# Mutations of a minibinder against a Lon N-terminal domain-containing protein

Target sequence: MSKLSPFMQSFDQLPSTLPVFPLANAVVMPGGHLPLNIFEPRYINMLQDAMENHRLIGMIQPRDESAKPELYNIGCAARITRYEETNDGRLEISLTGLCRFEIKDEIVTTRGYRLIVPDWSKFARDYDDQSEPDVATQKSFISALKSYFNQTDMKLDWEVMEKLDSENLLNALFYFLNLSDEDKQMLIEIDTIEQRIKALTAILESTSKISEVRH

Starting binder sequence: MREKLEINLGPDGKPTVREMIELLRRYKEENNVEDEEARKKAIFLFSLKEALFGVDEEDERLQREFMRELQ

In silico complex, binder last:
């Protein structure tokens, strides 16, 4: 994960309770960025409470569309790095991922949003600099990206793209690509950047092969 | 088929955020691109530029103003 600003919590400063925002497809990676528009009163209240505390919320996917869904077990805590109230009563925010968590327990609250006890212990590595993937893995990833973008209306400079730190490139792509809820969940649950890149490469290759075969 | 959106991020920091916004505006107008699609492409391209060169307060302000234009 890229170096964090001096105002972001270190691993030892992570809280013992965490408000969570169950939202399908809204997955943020450690070091990644996720812009959101918030209009539901309970989540406006949650964000206001967080801004008066440690500015952290946990992003996590629900397992279903019920009113109080069961949650996936792994999510990511993110710091509110931009917070703007709009004239029409919404919040425009930016989230920056800090550290993944596993849900250990859930606390009953009267605040209208869910509060959990996170287990951070498996994810201390999220604060470490990640090793670049080996050359073969990076080459396959770039090749898959070239094929993907060749089918789009975007033309990118692949010599420059190859020089990007792999974690930063993956994080930018994670927001941009139209990944399913299930693929996003699988990717966030993968431990290492190299394995995550291999998994994303396979997804991209599968998408390309489906397009080639449809005739 | 749309004409391609070409962004050549060079080691000299070009295009600047301001230049990138002008390219995105032209692309959006010429191809009748919906606001949501333009937002996703803009966020992606801004993220790549930030990863390569960092971002200053003026660049962040320009990006936010452009994002509001796309709502």
């Amino acid at each position: 994960m890229s170096k964090l600003s001096p105002f972001m919590q270190s691993f030892d400063q992570l809280p013992s309770t965490l408000p969570v925002f169950p939202l399908a497809n809204a997955v943020v990676m450690p070091g990644g960025h996720l812009p959101l528009n918030i209009f539901e009163p309970r989540y406006i209240n949650m964000l206001q409470d967080a801004m008066e505390n440690h500015r952290l919320i946990g992003m996590i996917q629900p397992r279903d569309e019920s009113a109080k869904p069961e949650l996936y077990n792994i999510g990511c805590a993110a710091r509110i790095t931009r917070y703007e109230e709009t004239n029409d009563g919404r919040l425009e925010i930016s989230l920056t991922g800090l550290c993944r968590f596993e849900i250990k327990d859930e606390i009953v609250t009267t605040r209208g949003y869910r509060l959990i006890v996170p287990d951070w212990s498996k994810f201390a590595r999220d604060y470490d600099d990640q090793s670049e993937p080996d050359v073969a893995t990076q080459k396959s990833f770039i090749s898959a990206l070239k094929s993907y973008f060749n089918q789009t209306d975007m033309k990118l400079d692949w010599e420059v793209m190859e020089k990007l730190d792999s974690e930063n490139l993956l994080n930018a792509l994670f927001y941009f690509l139209n990944l399913s809820d299930e693929d996003k969940q699988m990717l966030i649950e993968i431990d290492t950047i190299e394995q995550r890149i291999k998994a994303l490469t396979a997804i991209l290759e599968s998408t390309s092969k489906i397009s080639e075969v449809r005739h | 088929m749309r004409e391609k959106l070409e962004i050549n991020l060079g080691p000299d920091g070009k295009p600047t955020v301001r230049e990138m916004i002008e390219l995105l505006r032209r692309y959006k107008e010429e191809n009748n691109v919906e606001d949501e699609e333009a937002r996703k492409k803009a966020i992606f391209l801004f993220s790549l530029k930030e990863a390569l060169f960092g971002v200053d307060e003026e660049d962040e302000r320009l990006q936010r103003e452009f994002m509001r234009e796309l709502q």

The target was a Lon N-terminal domain-containing protein from Gammaproteobacteria, and the binder had 71 residues. No binding was measured for this account, and every structure and outcome was computed.

The site had three parts. The binder's N-terminal loop made backbone hydrogen bonds to a target loop at Asp153 and Lys155. Its second helix covered a largely hydrophobic surface that included target Phe149, Met154, Ala172 and Phe176. Its third helix reached target Arg82 and Glu84. Each mutant was made from the current lead, the best design up to that point, beginning with the starting sequence.

## Lys4 to Gln, Leu9 to His, Ala51 to Pro

The binder was modified through Lys4 to Gln, Leu9 to His and Ala51 to Pro, and its predicted affinity fell sharply. Lys4 had hydrogen-bonded to the backbone of target Thr152, Leu9 had been peripheral, and Ala51 had rested against target Asn168. No reliable binding mode emerged. Proline may have distorted the second helix, although its effect was not isolated.

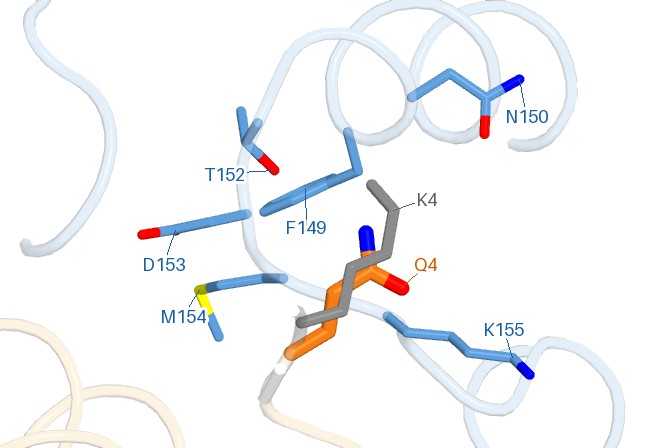
Lys4 to Gln beside target Thr152, Asp153 and Lys155, with the old side chain gray, the new one orange and target residues blue. Dashes in these pictures mark polar contacts in a single prediction; only those that persist from model to model count as bonds in the text.

## Glu37 to Arg, Arg68 to Ile

After Glu37 to Arg and Arg68 to Ile, the binder showed a predicted loss in affinity. Replacing Glu37 removed a like charge near target Asp153, but binder Arg2 lost its salt bridge to that residue. Ile68 could not maintain the bridge to target Glu84. These losses may have outweighed any relief of repulsion.

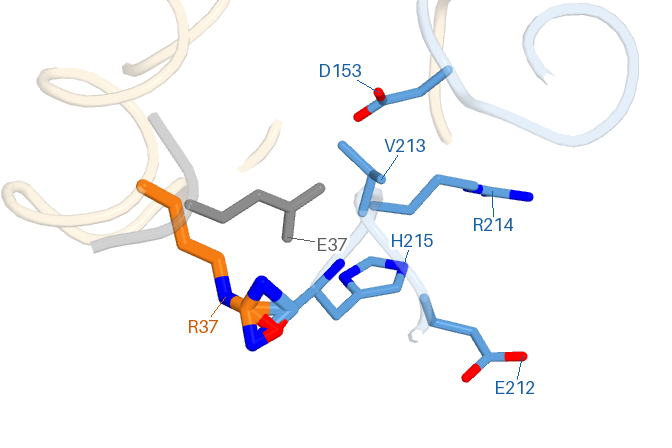
Glu37 to Arg, with target Asp153 and Glu212 through His215.

## Arg64 to Phe, Gln71 to Glu

The sequence containing Arg64 to Phe and Gln71 to Glu was predicted to bind about as tightly as the current lead. Phe64 kept contact with target Arg82 and added target Pro35, Glu92 and Ile93, while position 71 stayed marginal. Binder Glu60 gained a salt bridge to target Arg82, and binder Arg68 switched from target Glu84 to Asp88. The broader contact brought no evident advantage, and neither mutation was kept.

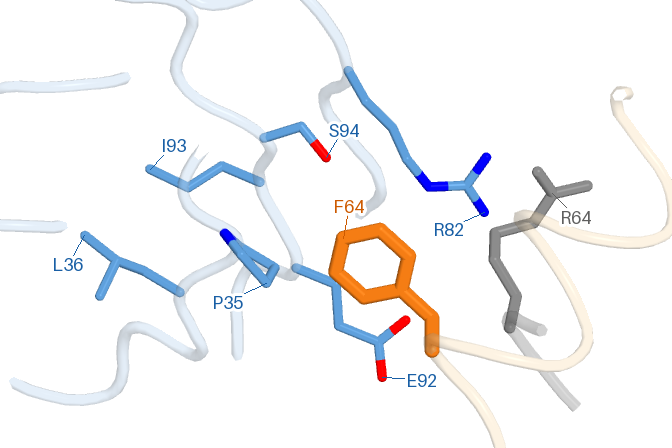
Arg64 to Phe among target Pro35, Arg82, Glu92 and Ile93.

## Glu3 to Ser, Glu6 to Leu

Glu3 to Ser and Glu6 to Leu were introduced, and computed affinity fell. Position 3 only grazed target Asp153 in either form. Leu6 still lay against target Lys155 but could not pair with its charge, a plausible source of the loss.

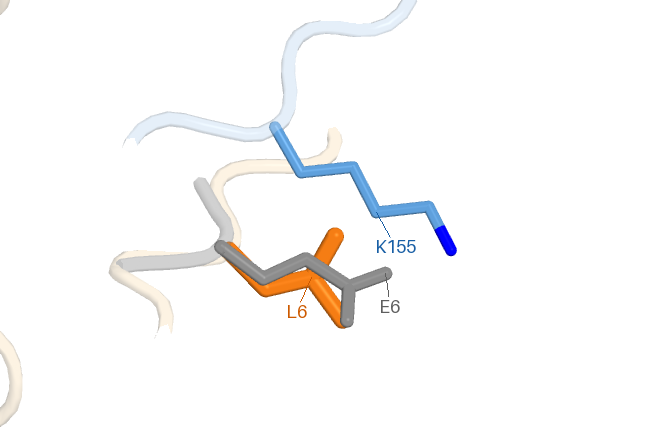
Glu6 to Leu beside target Lys155.

## Glu6 to Val, Lys41 to Gly

After Glu6 to Val and Lys41 to Gly, the binder showed a large predicted loss in affinity. Val6 gave up the salt bridge to target Lys155. Gly41 lost both the bridge to target Asp153 and the packing against target Met154. Glycine may also have loosened the second helix.

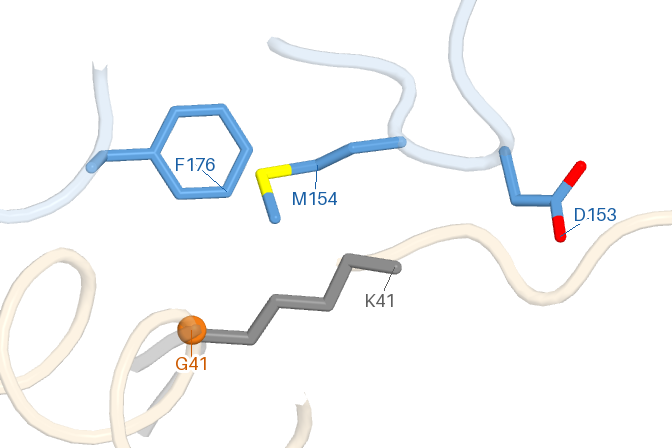
Lys41 to Gly, with target Asp153, Met154 and Phe176.

## Leu5 to Val, Ile43 to Val, Leu52 to Pro

The mutant containing Leu5 to Val, Ile43 to Val and Leu52 to Pro was predicted to bind far more loosely, and its placement was uncertain. Leu5 had paired its backbone with the target loop, Ile43 had met target Tyr175, and Leu52 had covered target Val160 and Leu164. Proline, lacking the amide hydrogen used in helical bonding, was a likely contributor.

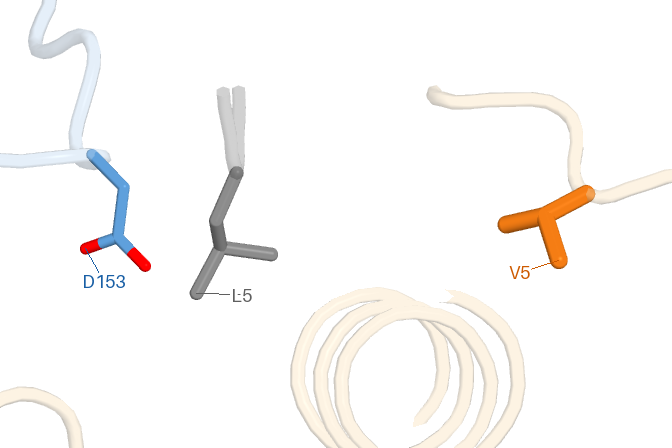
Leu5 to Val near target Asp153, with the mutant overlaid on the earlier design's pose.

## Glu37 to His, Lys40 to Tyr

The binder was altered by Glu37 to His and Lys40 to Tyr, and its modelled affinity dropped steeply. Lys40 had donated hydrogen bonds to target Asn178 and the backbone of target Phe176, whereas the stiffer tyrosine merely brushed the latter. His37 made no lasting contact, and binder Arg2 again released target Asp153. Either mutation could have been costly.

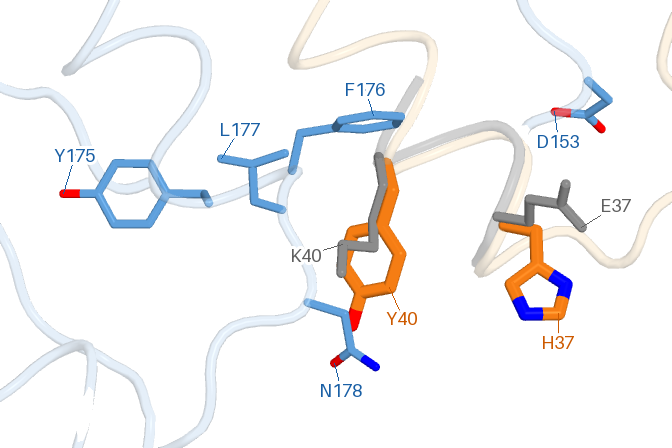
Lys40 to Tyr and Glu37 to His, with target Asp153, Phe176 and Asn178.

## Ile7 to Leu, Glu37 to Leu

After Ile7 to Leu and Glu37 to Leu, predicted affinity was below that of the current lead. Leu7 preserved the backbone bond to target Lys155, and Leu37 found no stable partner. Binder Arg2 and Lys4 lost their packing against target Asp153 and Lys155, respectively, suggesting a less snug N-terminal loop.

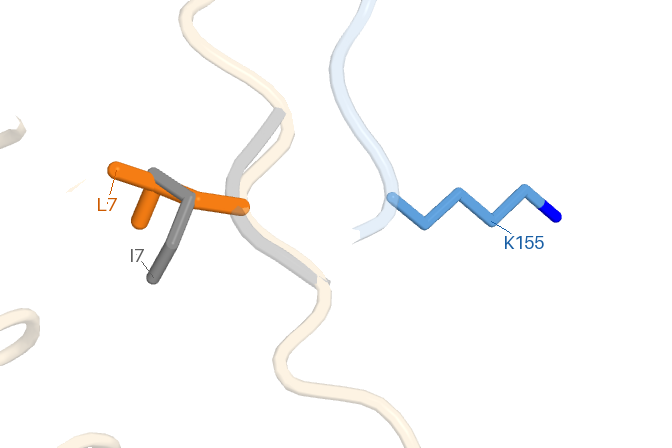
Ile7 to Leu beside target Lys155.

## Arg2 to His, Leu5 to Pro, Gln71 to His

The sequence containing Arg2 to His, Leu5 to Pro and Gln71 to His was expected to bind much more weakly, and it gave no dependable complex. Histidine, being mostly neutral, was ill suited to inherit the salt bridge from Arg2 to target Asp153. Pro5 could not donate a backbone hydrogen bond, which probably disrupted pairing with the target loop. Gln71 had made only glancing contacts.

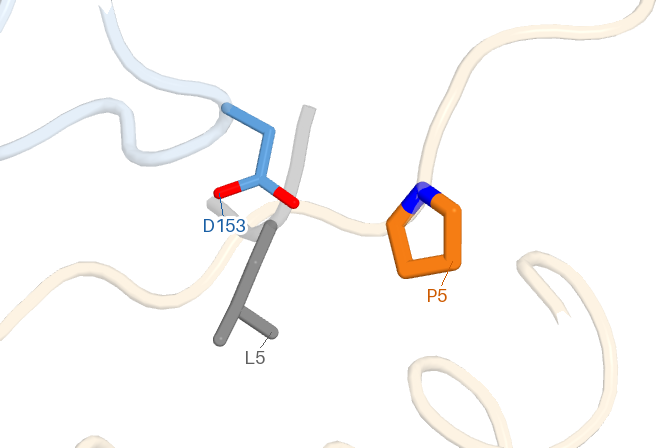
Leu5 to Pro near target Asp153, superimposed on the earlier design's pose.

## Leu5 to Ile, Ile7 to Tyr

The binder was modified through Leu5 to Ile and Ile7 to Tyr, and its computed affinity fell greatly. Yet the backbone bonds to target Asp153 and Lys155 survived, Tyr7 added packing against target Met154, and new hydrogen bonds appeared elsewhere. The contacts did not explain the loss.

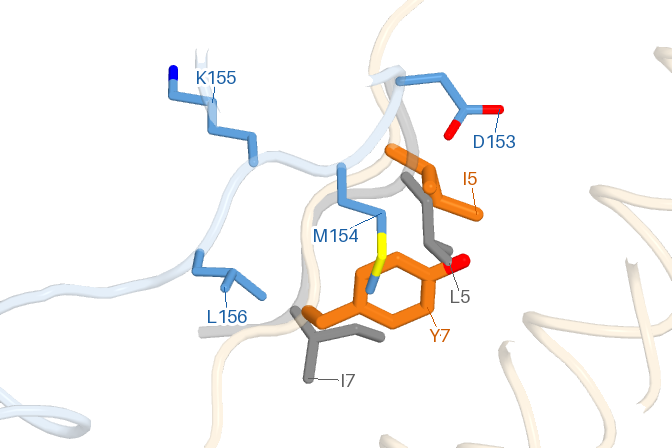
Leu5 to Ile and Ile7 to Tyr along target Asp153 through Leu156.

## Glu6 to Arg, Phe44 to Met, Ser47 to Asp

After Glu6 to Arg, Phe44 to Met and Ser47 to Asp, the binder showed a severe predicted loss in affinity and could not be placed reliably. Phe44 had filled a pocket of target Phe149, Met154, Leu156, Ala172, Leu173 and Phe176, which flexible methionine might fill less well. Asp47 put a charge where serine had met nonpolar target Ala172, and Arg6 reversed the charge facing target Lys155. All three were plausible liabilities.

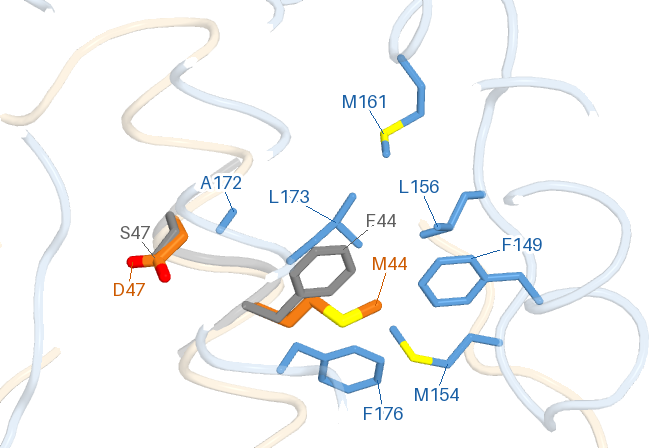
Phe44 to Met and Ser47 to Asp, overlaid on the earlier design's pose, with target Phe149, Met154, Ala172 and Phe176.

## Glu6 to Tyr, Leu45 to Ala

The mutant containing Glu6 to Tyr and Leu45 to Ala was predicted to bind more loosely. Tyr6 touched target Lys155 without a salt bridge, and the short Ala45 no longer held contact with target Met154. New contacts from binder Lys4 and Ile7 apparently did not compensate.

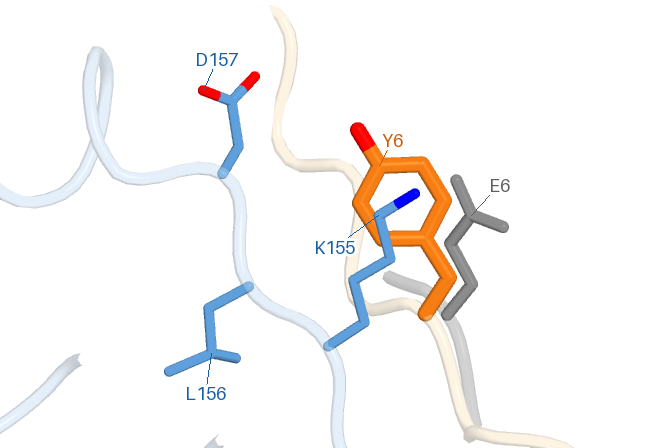
Glu6 to Tyr, with target Lys155, Leu156 and Asp157.

## Tyr27 to His, Arg64 to Phe, Met67 to Gln

Tyr27 to His, Arg64 to Phe and Met67 to Gln were introduced, and predicted affinity rose. His27 stayed against target Asp153 without tyrosine's hydrogen bond. Phe64 lay across target Arg82 and Glu92, and Gln67 lightly touched target Pro35. Binder Glu60 formed a salt bridge to target Arg82, perhaps helped by removal of the positive charge at position 64.

Because Phe64 had also appeared in a mutant with no clear gain, it could not take sole credit. This mutant became the current lead, with all three mutations carried forward.

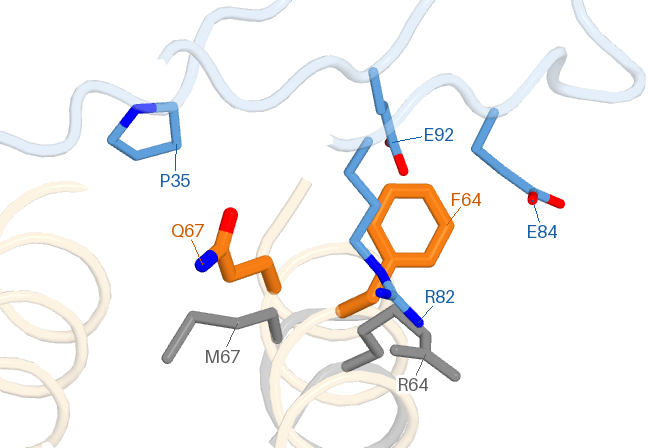
Arg64 to Phe and Met67 to Gln, with target Pro35, Arg82, Glu84 and Glu92.

## Glu6 to Asp, Gly10 to Ile, Glu60 to Asp

After Glu6 to Asp, Gly10 to Ile and Glu60 to Asp, computed affinity was far below that of the new lead. Asp6 retained the salt bridge to target Lys155, but Asp60, one methylene shorter than glutamate, lost the bridge to target Arg82. Ile10 gave up a faint contact with target Val160 and may have restricted the binder loop.

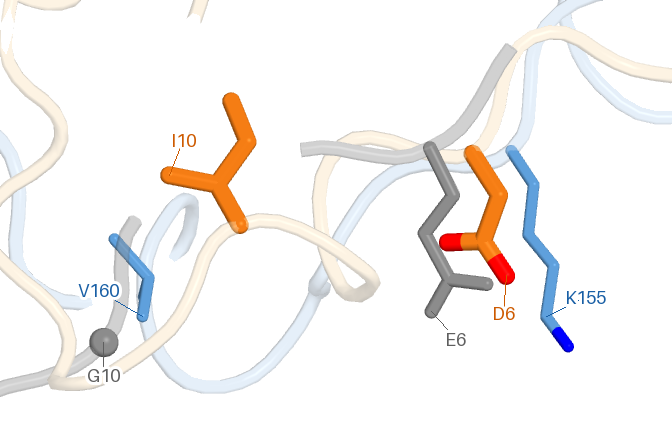
Glu6 to Asp and Gly10 to Ile, with target Lys155 and Val160.

## Leu5 to Asp, Ser47 to Ile, Glu60 to Asp

The sequence containing Leu5 to Asp, Ser47 to Ile and Glu60 to Asp was predicted to bind far less tightly. No trustworthy arrangement emerged, so only the old contacts offered clues. Asp5 might have repelled target Asp153, Ile47 might have crowded target Ala172, and Asp60 might again have fallen short of target Arg82.

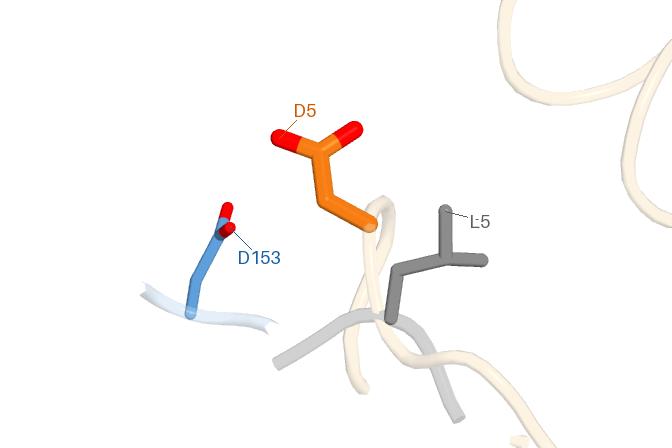
Leu5 to Asp, with target Asp153.

## Ile43 to Leu, Glu50 to Gln

The binder was altered by Ile43 to Leu and Glu50 to Gln, and its modelled affinity rose. Leu43, branching farther from the backbone, reached target Pro35 as well as Tyr175. Neutral Gln50 settled against target His33, which glutamate had only skimmed. Binder Lys41 and Ser47 gained packing against target Phe176 and Tyr175, respectively, suggesting a better seated helix.

The gain came even though binder Glu6 lost its salt bridge to target Lys155, so that bridge appeared dispensable here. Both mutations joined the current lead, their separate effects unresolved.

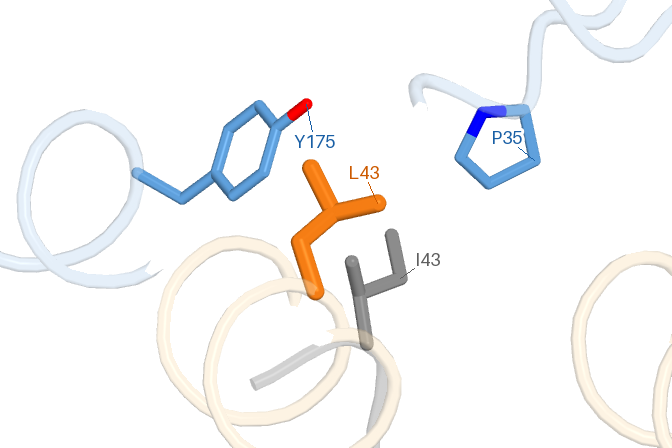
Ile43 to Leu, with target Pro35 and Tyr175.

## Glu37 to Asp, Lys40 to Glu, Leu45 to Val

After Glu37 to Asp, Lys40 to Glu and Leu45 to Val, the binder showed a large predicted loss in affinity. None of the new side chains held a steady contact. The hydrogen bond from Lys40 to target Asn178 and the packing of Leu45 against target Met154 both vanished. As in every mutant replacing Glu37, binder Arg2 also lost its packing against target Asp153.

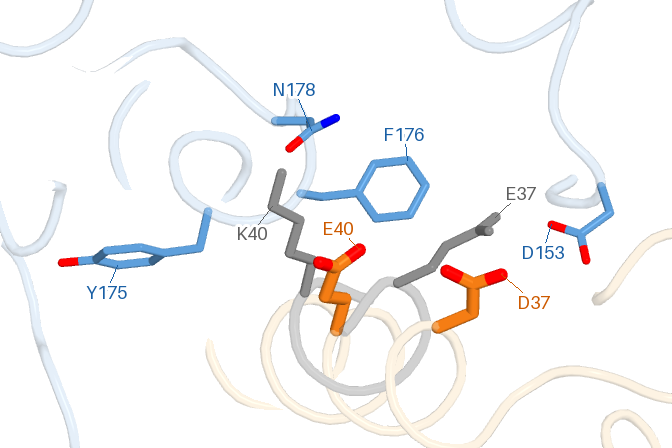
Lys40 to Glu and Glu37 to Asp, with target Asp153, Phe176 and Asn178.

## The resulting design

The best design carried Tyr27 to His, Ile43 to Leu, Glu50 to Gln, Arg64 to Phe and Met67 to Gln. It was predicted to bind more tightly than the starting binder, with a confidently modelled interface.

Final binder sequence: MREKLEINLGPDGKPTVREMIELLRRHKEENNVEDEEARKKALFLFSLKQALFGVDEEDERLQFEFQRELQ

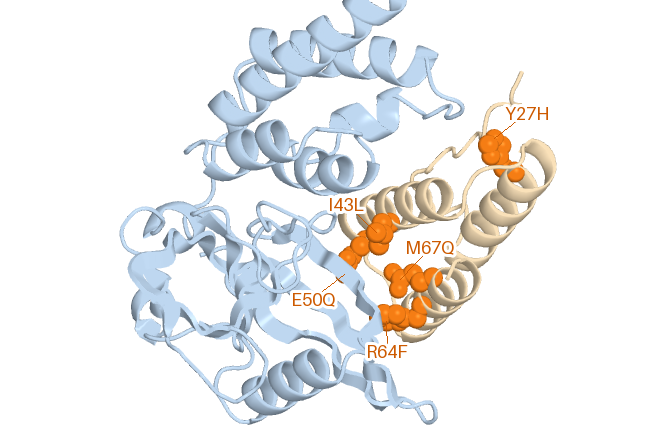
The final complex, with the target pale blue, the binder pale orange and the mutated side chains as orange spheres.

## What the predictions favored

The predictions favored an intact second helix with a hydrophobic face: aromatic Phe44 in the pocket, flanked by Leu43, Leu45, Leu48 and Leu52, with small residues at 47 and 51. At its edges, Lys40 hydrogen-bonded to target Asn178, Lys41 paired with target Asp153, and neutral Gln50 met target His33.

In the binder's loop, they favored Leu5 and Ile7 bonded backbone to backbone with the target, and positive Arg2 beside target Asp153. In the third helix, the preferred combination placed the long acid Glu60 at target Arg82, aromatic Phe64 against the target's strands, and the Gln67 amide in hydrogen bonds with target Asn37 and the backbone of target Pro35.

The changes to avoid, each seen only alongside other mutations, were proline in the paired loop, proline or glycine in the second helix, shorter side chains at 45 or 60, and replacement of Leu5, Glu6, Ile7, Glu37 or Lys40. Even Glu37, despite its like charge near target Asp153, was never replaced without a predicted loss.